Student: The target is a zinicin-like metallopeptidase from Eubacteriales.

Target sequence: MNAFPDEERFTQILTECADELPDGLFDQLNLGIHVSPMVRTSEASQPQQALYVLGEYRKDAMGRSIVIYYGSFARLFSHLSEEALRSRMRETLRHELRHHLEHQGGEYDLEWEDHLQMEEYRARLQKK

Starting minibinder: MFKLIDASPNMKIYKSEEGYLLALRLRGKIPYVFAKDDREFIKYSIEYLKLLNEEDKEEEAAKQ

The predicted pose of the binder on its target:
């Protein structure tokens, strides 16, 4: 309550946030969710104003993962109560999970577009 | 027949040959939404995550 959680407590809170949602939303997130101790800043940061990155969705040749930056949370939200911190962590996790789902949806949308193009072609041959 | 295949405090997922039935706890209610395939499942899941964040913001405001 009075102090910013250590990394172990932070990870526990994040796990509780993830458990609010069914495992199926995390399908194909084969590399999992990771807590990083690093402070991560955006390349858009300015010398007088750091823009902290709280989380990141990664997709590469090895798979898909979500990283939550404990160091960035400590820098940006050290003044929050644990309840308020949990809310920011939950929002961040859900944001990164939306990226994961959008990537899956994008792959599905490309397959669907190919299907629709074929159905439109068949319809033209029948009518036109 | 729909069978429960996944559950959490916020969301339950039922599956059948016809698709998915999603129980989506929101604002004290549990609306059900049918998703005929994986594309609709993903779409409704994305929208639900947005609505959950809106709910959290509403609850934070009400505490002040």
């Amino acid at each position: 309550m009075n102090a910013f959680p250590d990394e172990e407590r932070f990870t526990q809170i994040l796990t509780e946030c993830a458990d609010e949602l069914p495992d199926g939303l995390f399908d194909q997130l084969n590399l999992g969710i990771h807590v990083s101790p690093m402070v991560r800043t955006s390349e858009a940061s300015q010398p007088q104003q750091a823009l902290y990155v709280l989380g990141e969705y990664r997709k590469d040749a090895m798979g898909r993962s979500i990283v939550i930056y404990y160091g960035s949370f400590a820098r940006l939200f050290s003044h929050l109560s644990e309840e308020a911190l949990r809310s920011r962590m939950r929002e961040t996790l859900r944001h990164e999970l939306r990226h994961h789902l959008e990537h899956q949806g994008g792959e599905y949308d490309l397959e669907w577009e190919d299907h629709l193009q074929m159905e439109e072609y068949r319809a033209r041959l029948q009518k036109k | 027949m729909f069978k429960l295949i996944d559950a959490s405090p916020n969301m339950k997922i039922y599956k059948s040959e016809e698709g998915y039935l999603l129980a989506l706890r929101l604002r004290g209610k549990i609306p059900y939404v049918f998703a005929k395939d994986d594309r609709e499942f993903i779409k409704y899941s994305i929208e639900y995550l947005k609505l959950l964040n809106e709910e959290d913001k509403e609850e934070e405001a009400a505490k002040q």

Tutor: Every structure and binding outcome here is a computational prediction, and none comes from an assay.

Student: The first round mutates the binder with Met11Val and Asp37Ala. Met11, on the second strand, rests against target Pro22 and Leu25, while loop residue Asp37 has no stable contact. Can I order these without worrying about losing binding?

Tutor: No, predicted binding drops, and the variant has no reliable placement on the target. Valine may be too short to reach that hydrophobic patch, though Asp37Ala could contribute. The starting design remains the parent sequence, our best so far.

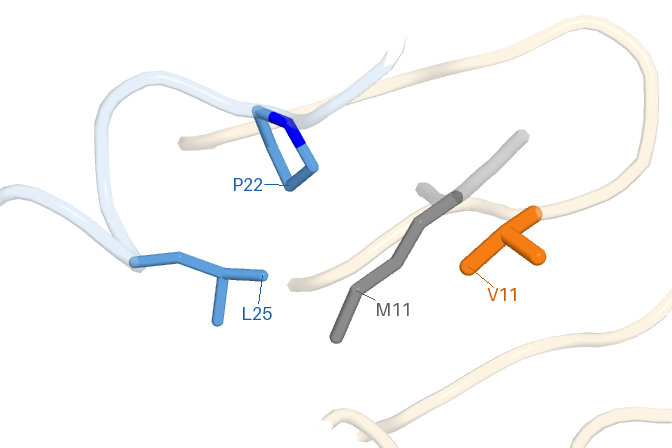
Met11Val overlaid on the parent's pose near Pro22 and Leu25, with the old side chain gray, the new one orange and target residues blue. In every panel, a dashed line is a polar contact in that particular model; the text goes by what most predictions agree on, which may be fewer bonds.

Student: Loop residue Asn10 makes a backbone-to-backbone hydrogen bond with target Glu20. Is Asn10Leu a gain-of-affinity mutation?

Tutor: Yes, predicted affinity improves greatly. Leucine keeps the bond and also packs against target Glu20 and Leu21, probably adding nonpolar contact to a loop that is already anchored. This becomes the parent sequence.

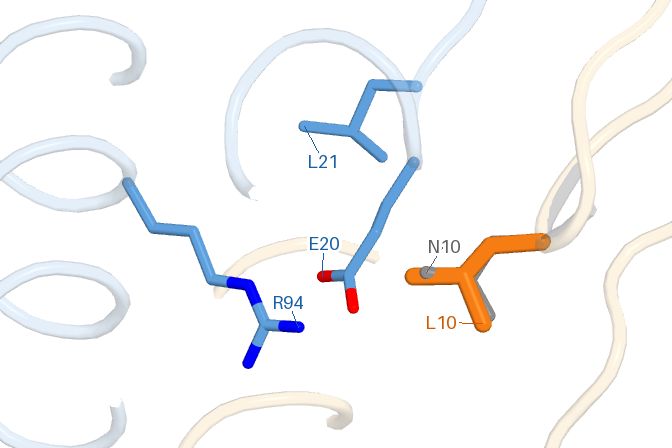
Asn10Leu with target Glu20, Leu21 and Arg94.

Student: On the binder's helix, Asp38 touches target Tyr108, and Leu49 sits against target Leu21, Leu97 and Arg98. How do Asp38Trp and Leu49Gly look for binding?

Tutor: Poor; predicted binding deteriorates sharply, with no dependable pose. Glycine removes a hydrophobic side chain and tends to loosen helices, but the bulky tryptophan may share the blame.

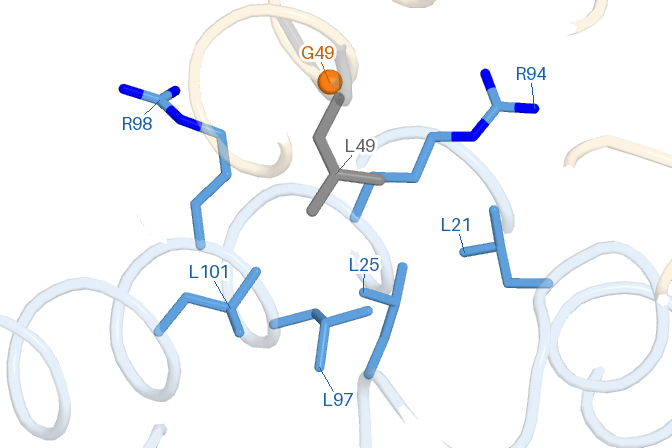
Leu49Gly overlaid on the parent's pose, near target Leu21, Leu97 and Arg98.

Student: Helix residue Lys50 lies against target Arg98, a like charge, and Asp56 forms salt bridges with target Arg90 and Arg94. How's binding affected by Lys50Gln with Asp56Ser?

Tutor: It isn't, really, in the prediction. Gln50 still touches Arg98, without the repulsion, while Ser56 trades the bridges for hydrogen bonds to target Ser87 and Glu91. Gains and losses may cancel, and the parent sequence stays.

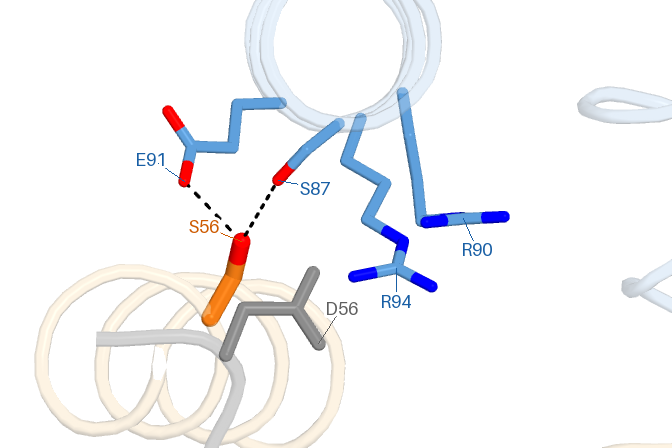
Asp56Ser with target Ser87, Arg90, Glu91 and Arg94.

Student: Asp6, on the first strand, touches target Pro22 and hydrogen-bonds to the backbone of Asp23 and Gly24. Helix residue Leu52 leans on target Arg94. Can Asp6Glu with Leu52Arg be regarded as beneficial for engaging the target?

Tutor: No, the pair is predicted to be highly detrimental. Glu6 keeps the hydrogen bonds, but Arg52 puts positive charge beside Arg94, and binder Asp56 loses its bridge to target Arg90. Repulsion is a plausible cause, though neither mutation appears alone.

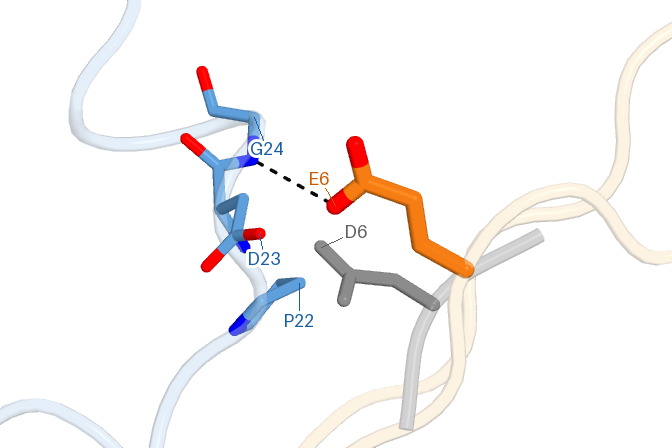
Asp6Glu with target Pro22, Asp23 and Gly24.

Student: Ser8, ending the first strand, hydrogen-bonds to the target's Glu20 backbone and touches Leu21 and Pro22. Its loop neighbor Pro9 rests on Glu20. Can I order Ser8His with Pro9Leu without risking binding?

Tutor: No, binding is expected to fall steeply, and no trustworthy pose emerges. Histidine may crowd a spot suited to a small hydroxyl, and losing proline may relax the turn.

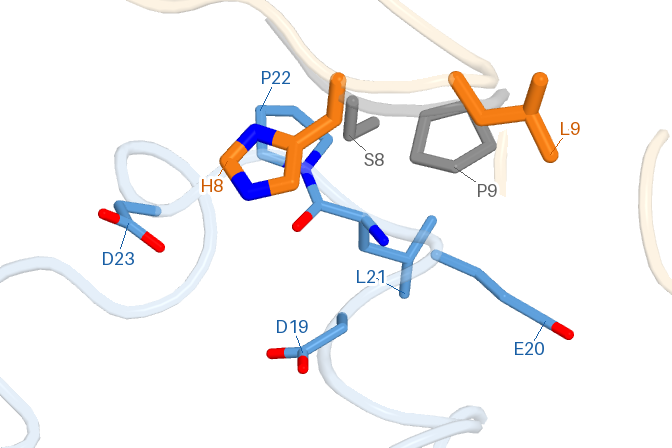
Ser8His and Pro9Leu beside target residues Asp19 through Asp23.

Student: Met11 still covers target Pro22 and Leu25, and Asp56 still pairs with target Arg90 and Arg94. Is Met11Ile with Asp56Glu a gain in affinity?

Tutor: No, it greatly reduces predicted affinity, leaving the pose uncertain. Both replacements for Met11 branch close to the backbone, which may suit this patch less than a flexible chain. Each comes with a second mutation, however, and glutamate's extra length could matter here.

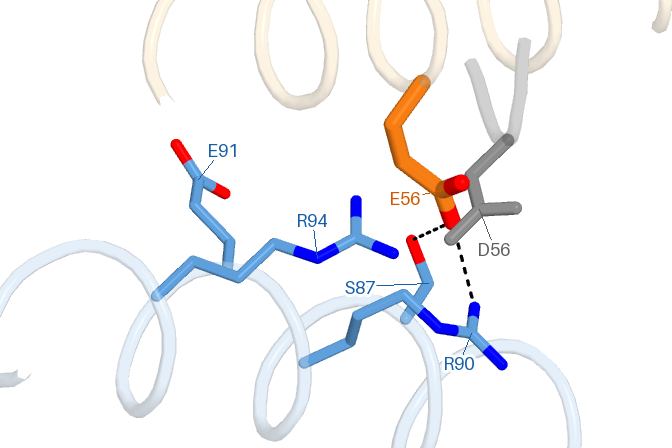
Asp56Glu with target Ser87, Arg90, Glu91 and Arg94.

Student: Along the helix, Asp38 touches target Tyr108, and Ile46 packs against target Leu101 and Glu102. How do Asp38Phe and Ile46Leu look?

Tutor: Poor; modelled binding deteriorates. Phe38 adds contact with target Gln104, and Leu46 with target Arg98, but binder Ile42 leaves Gln104 and binder Asn53 stops packing on target Arg94. The new shapes may disturb how the helix sits.

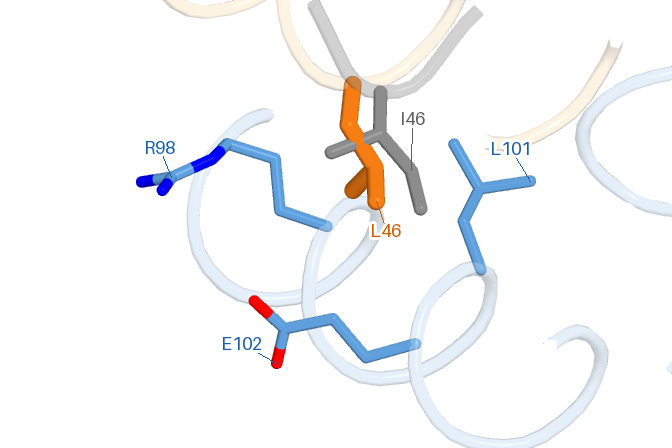
Ile46Leu with target Arg98, Leu101 and Glu102.

Student: Pro31, on the fourth strand, has no lasting target contact. Helix residue Asn53 touches target Glu91 and hydrogen-bonds to Arg94. How's binding affected by Pro31Glu with Asn53Asp?

Tutor: Very positively, by prediction. The pose shifts, and Glu31 forms a salt bridge with target Arg124 and touches Leu125. Binder Leu24 now meets target Tyr121 and Leu125, and binder Leu26 also reaches Leu125. Asp53 sits near the like-charged Glu91, so the newly engaged sheet seems the likelier explanation, although the mutations aren't separated. Both enter the parent sequence.

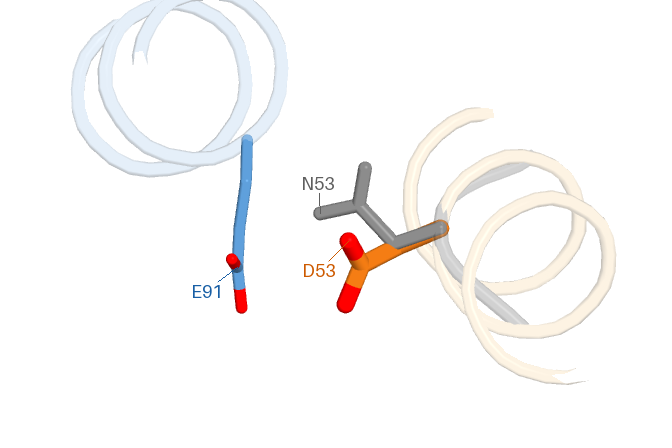
Asn53Asp near target Glu91, with the old binder overlaid on the new pose.

Student: Helix residue Lys57 forms a salt bridge with target Glu91. Can Lys57Arg be regarded as beneficial?

Tutor: No, it is predicted to be inconsequential. Arginine keeps the bridge, so either positive side chain seems to serve. Binder Asp53 also pairs with target Arg98, without evident benefit, and we keep Lys57.

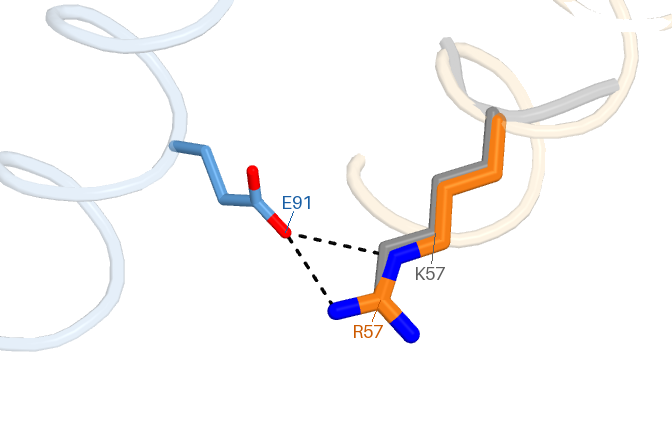
Lys57Arg with target Glu91.

Student: Glu40, early in the helix, hydrogen-bonds to target Gln117. Can I order Glu40Lys without worrying about losing binding?

Tutor: Yes, predicted binding holds steady. Lysine keeps that bond and adds a salt bridge to target Asp114, while binder Tyr44 loses its own bond to Gln117. That may be an even trade, so the parent sequence is unchanged.

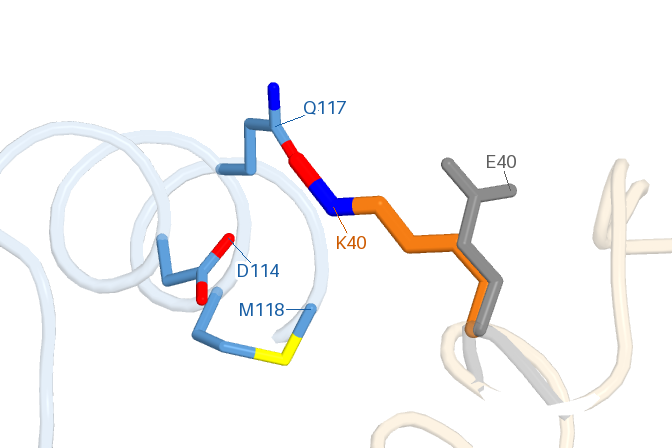
Glu40Lys with target Asp114, Gln117 and Met118.

Student: Back to Leu49, nestled against target Leu21, Leu97 and Arg98. Is Leu49Glu a gain-of-affinity mutation?

Tutor: No, computed affinity falls sharply, and the binder finds no convincing pose. This single mutation shows that position 49 matters. Even with Arg98 nearby, placing a charge against two leucines is probably too costly.

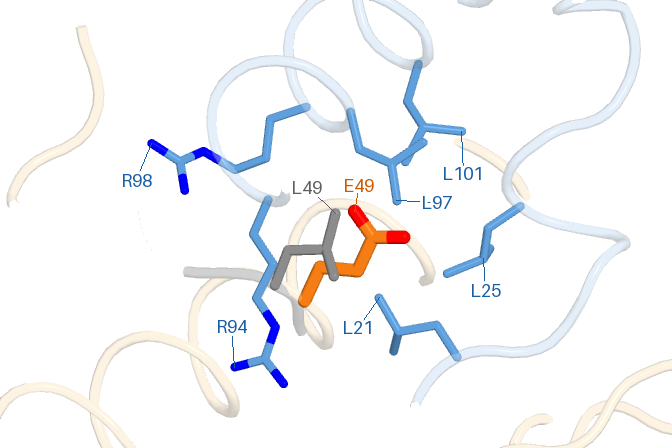
Leu49Glu overlaid on the parent's pose, near target Leu21, Leu97 and Arg98.

Student: Leu24, on the third strand, contacts target Tyr121 and Leu125, and Ile46 contacts target Leu101 and Glu102. How do Leu24Thr and Ile46Val look for binding?

Tutor: Very poor in the model. Val46 keeps its partners, but Thr24 holds none, and binder Leu26, Lys29 and Glu31 lose contacts with the target's last residues. A smaller, more polar residue at 24 may loosen the sheet's hold, though valine could contribute.

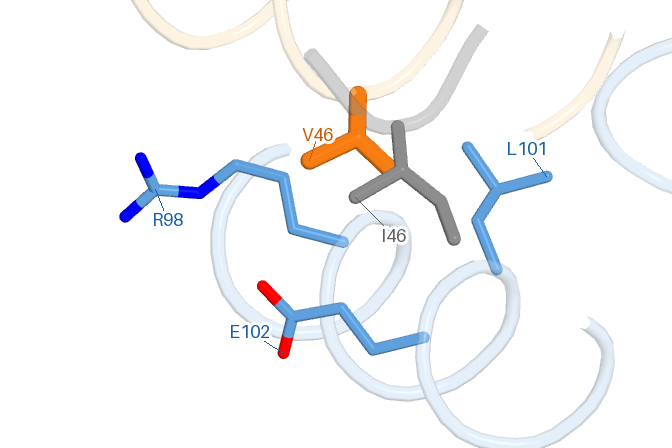
Ile46Val with target Arg98, Leu101 and Glu102.

Student: Ser8 still hydrogen-bonds to the target's Glu20 backbone, and Lys50 lies against target Arg98. How's binding affected by Ser8Val with Lys50Gln?

Tutor: Negatively, according to the prediction. Gln50 keeps its contact. Val8 packs against target Glu20, Leu21 and Pro22 but has no hydroxyl to offer, and binder Leu10 loses its backbone bond too. Serine may organize this loop, which would fit the earlier histidine variant, though neither mutation is isolated.

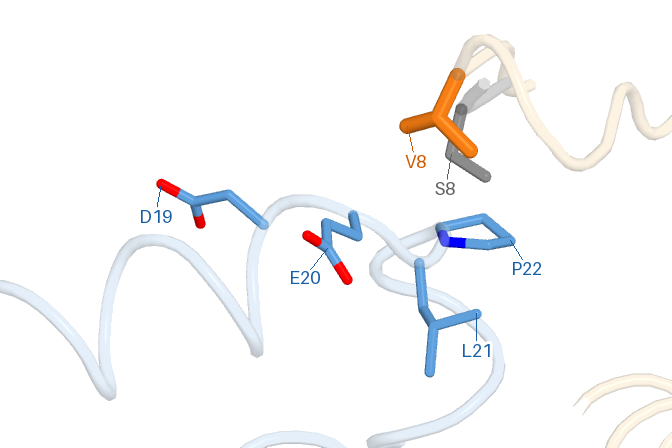
Ser8Val with target Asp19, Glu20, Leu21 and Pro22.

Student: Val33, on the fourth strand, rests on target Tyr121. Can Val33Gln be regarded as beneficial for engaging the target?

Tutor: No, it is predicted to be detrimental. Glutamine makes no persistent contact, and binder Leu24 and Leu26 come away from target Leu125, with Leu24 also leaving Tyr121. A compact nonpolar residue here apparently supports the whole cluster.

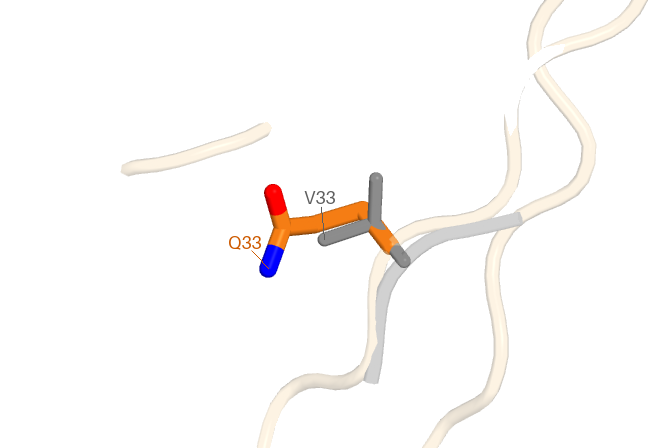
Val33Gln, with the old binder overlaid on the new pose and no target residue close enough to draw.

Student: Helix residue Ile42 packs against target Leu101 and Gln104, and Leu49 against target Leu21, Leu97 and Arg98. Can I safely order Ile42Ala with Leu49Ile?

Tutor: No, expect a large drop in binding. Ala42 only grazes target Leu101 and Gly105, while Ile49 keeps Leu97 and Arg98 but swaps Leu21 for Arg94. Both probably fill the hydrophobic surface less well, and their shares are unknown.

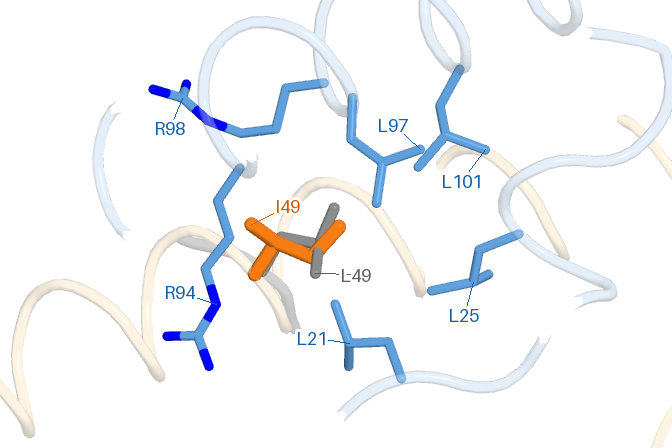
Leu49Ile with target Leu21, Arg94, Leu97 and Arg98.

Student: Helix residue Tyr48 only brushes target Tyr121 and Leu125. Is Tyr48Met a gain-of-affinity mutation?

Tutor: No, it strongly reduces predicted affinity. Methionine has no stable target contact. Binder Leu24 loses Tyr121 and Leu125, and binder Leu10 loses target Leu21, although binder Arg39 gains a bridge to target Asp109. Tyrosine's slight contact hardly explains this, so its ring may brace the binder itself.

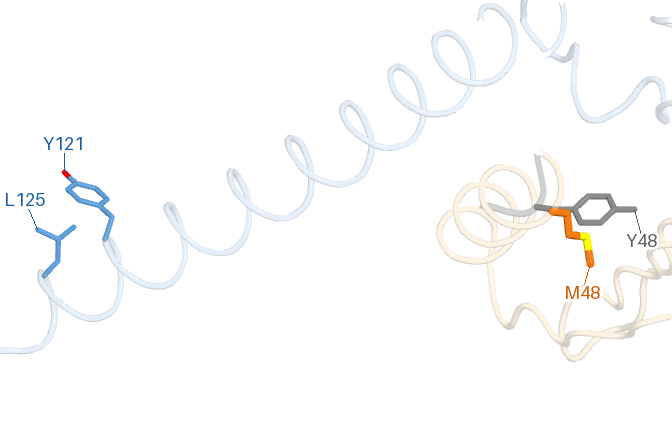
Tyr48Met with target Tyr121 and Leu125.

Student: Ala7, on the first strand, just skims target Pro22. How does Ala7Met look for binding?

Tutor: Unremarkable, with predicted binding unchanged. Methionine also only skims Pro22, suggesting that the extra bulk points away from the target. We keep Ala7.

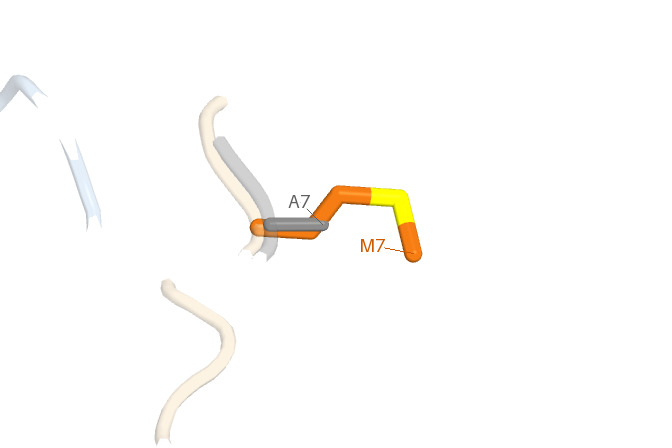
Ala7Met, with no target residue close enough to draw.

Student: Helix residue Glu47 packs against target Met118, Tyr121 and Arg122, forming a salt bridge with the arginine. Asp56 bridges target Arg90 and Arg94. How's binding affected by Glu47Ala with Asp56Thr?

Tutor: Negatively, in the model. Ala47 loses all those contacts, Thr56 only grazes target Ser87, and binder Leu24 and Leu26 slip off target Leu125. The serine variant gave up the Asp56 bridges without a net cost, so I suspect Glu47 more, but that is an inference.

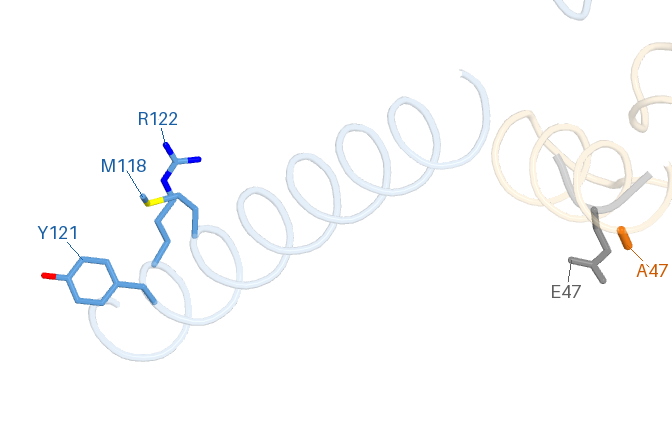
Glu47Ala with target Met118, Tyr121 and Arg122.

Student: Which design comes out best overall?

Tutor: The one carrying Asn10Leu, Pro31Glu and Asn53Asp. It is predicted to bind far better than the start, with a confidently modelled interface.

Final sequence: MFKLIDASPLMKIYKSEEGYLLALRLRGKIEYVFAKDDREFIKYSIEYLKLLDEEDKEEEAAKQ

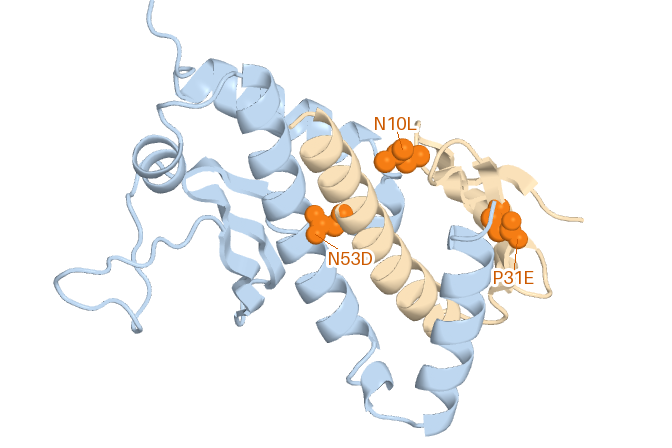
The final complex, with the target pale blue, the binder pale orange and side chains that differ from the start shown as orange spheres.

Student: So what does this target want from a binder?

Tutor: The predictions favor coverage of three areas. Along the target's Glu20 to Leu25 stretch, they favor hydrogen bonds from binder Asp6 and a small Ser8, with nonpolar packing from Leu10 and Met11.

Against target Leu21, Leu97 and Leu101, they favor full-sized hydrophobic side chains on the binder's helix: Ile42, Ile46 and, most clearly, Leu49.

Around target Tyr121 and Leu125, they favor a nonpolar cluster of binder Leu24, Leu26 and Val33, with aromatic Tyr48 alongside. Binder Glu31 and Glu47 flank it, pairing with target Arg124 and Arg122.

Binder positions 7, 40 and 57 tolerate the mutations tried, and an extra salt bridge does not guarantee better predicted binding. The predictions argue against charge at 49, a polar residue at 33 and methionine at 48. Less certainly, because those mutations come in pairs, they discourage shrinking the hydrophobic anchors, replacing Ser8 or Met11, and placing a positive charge beside target Arg94.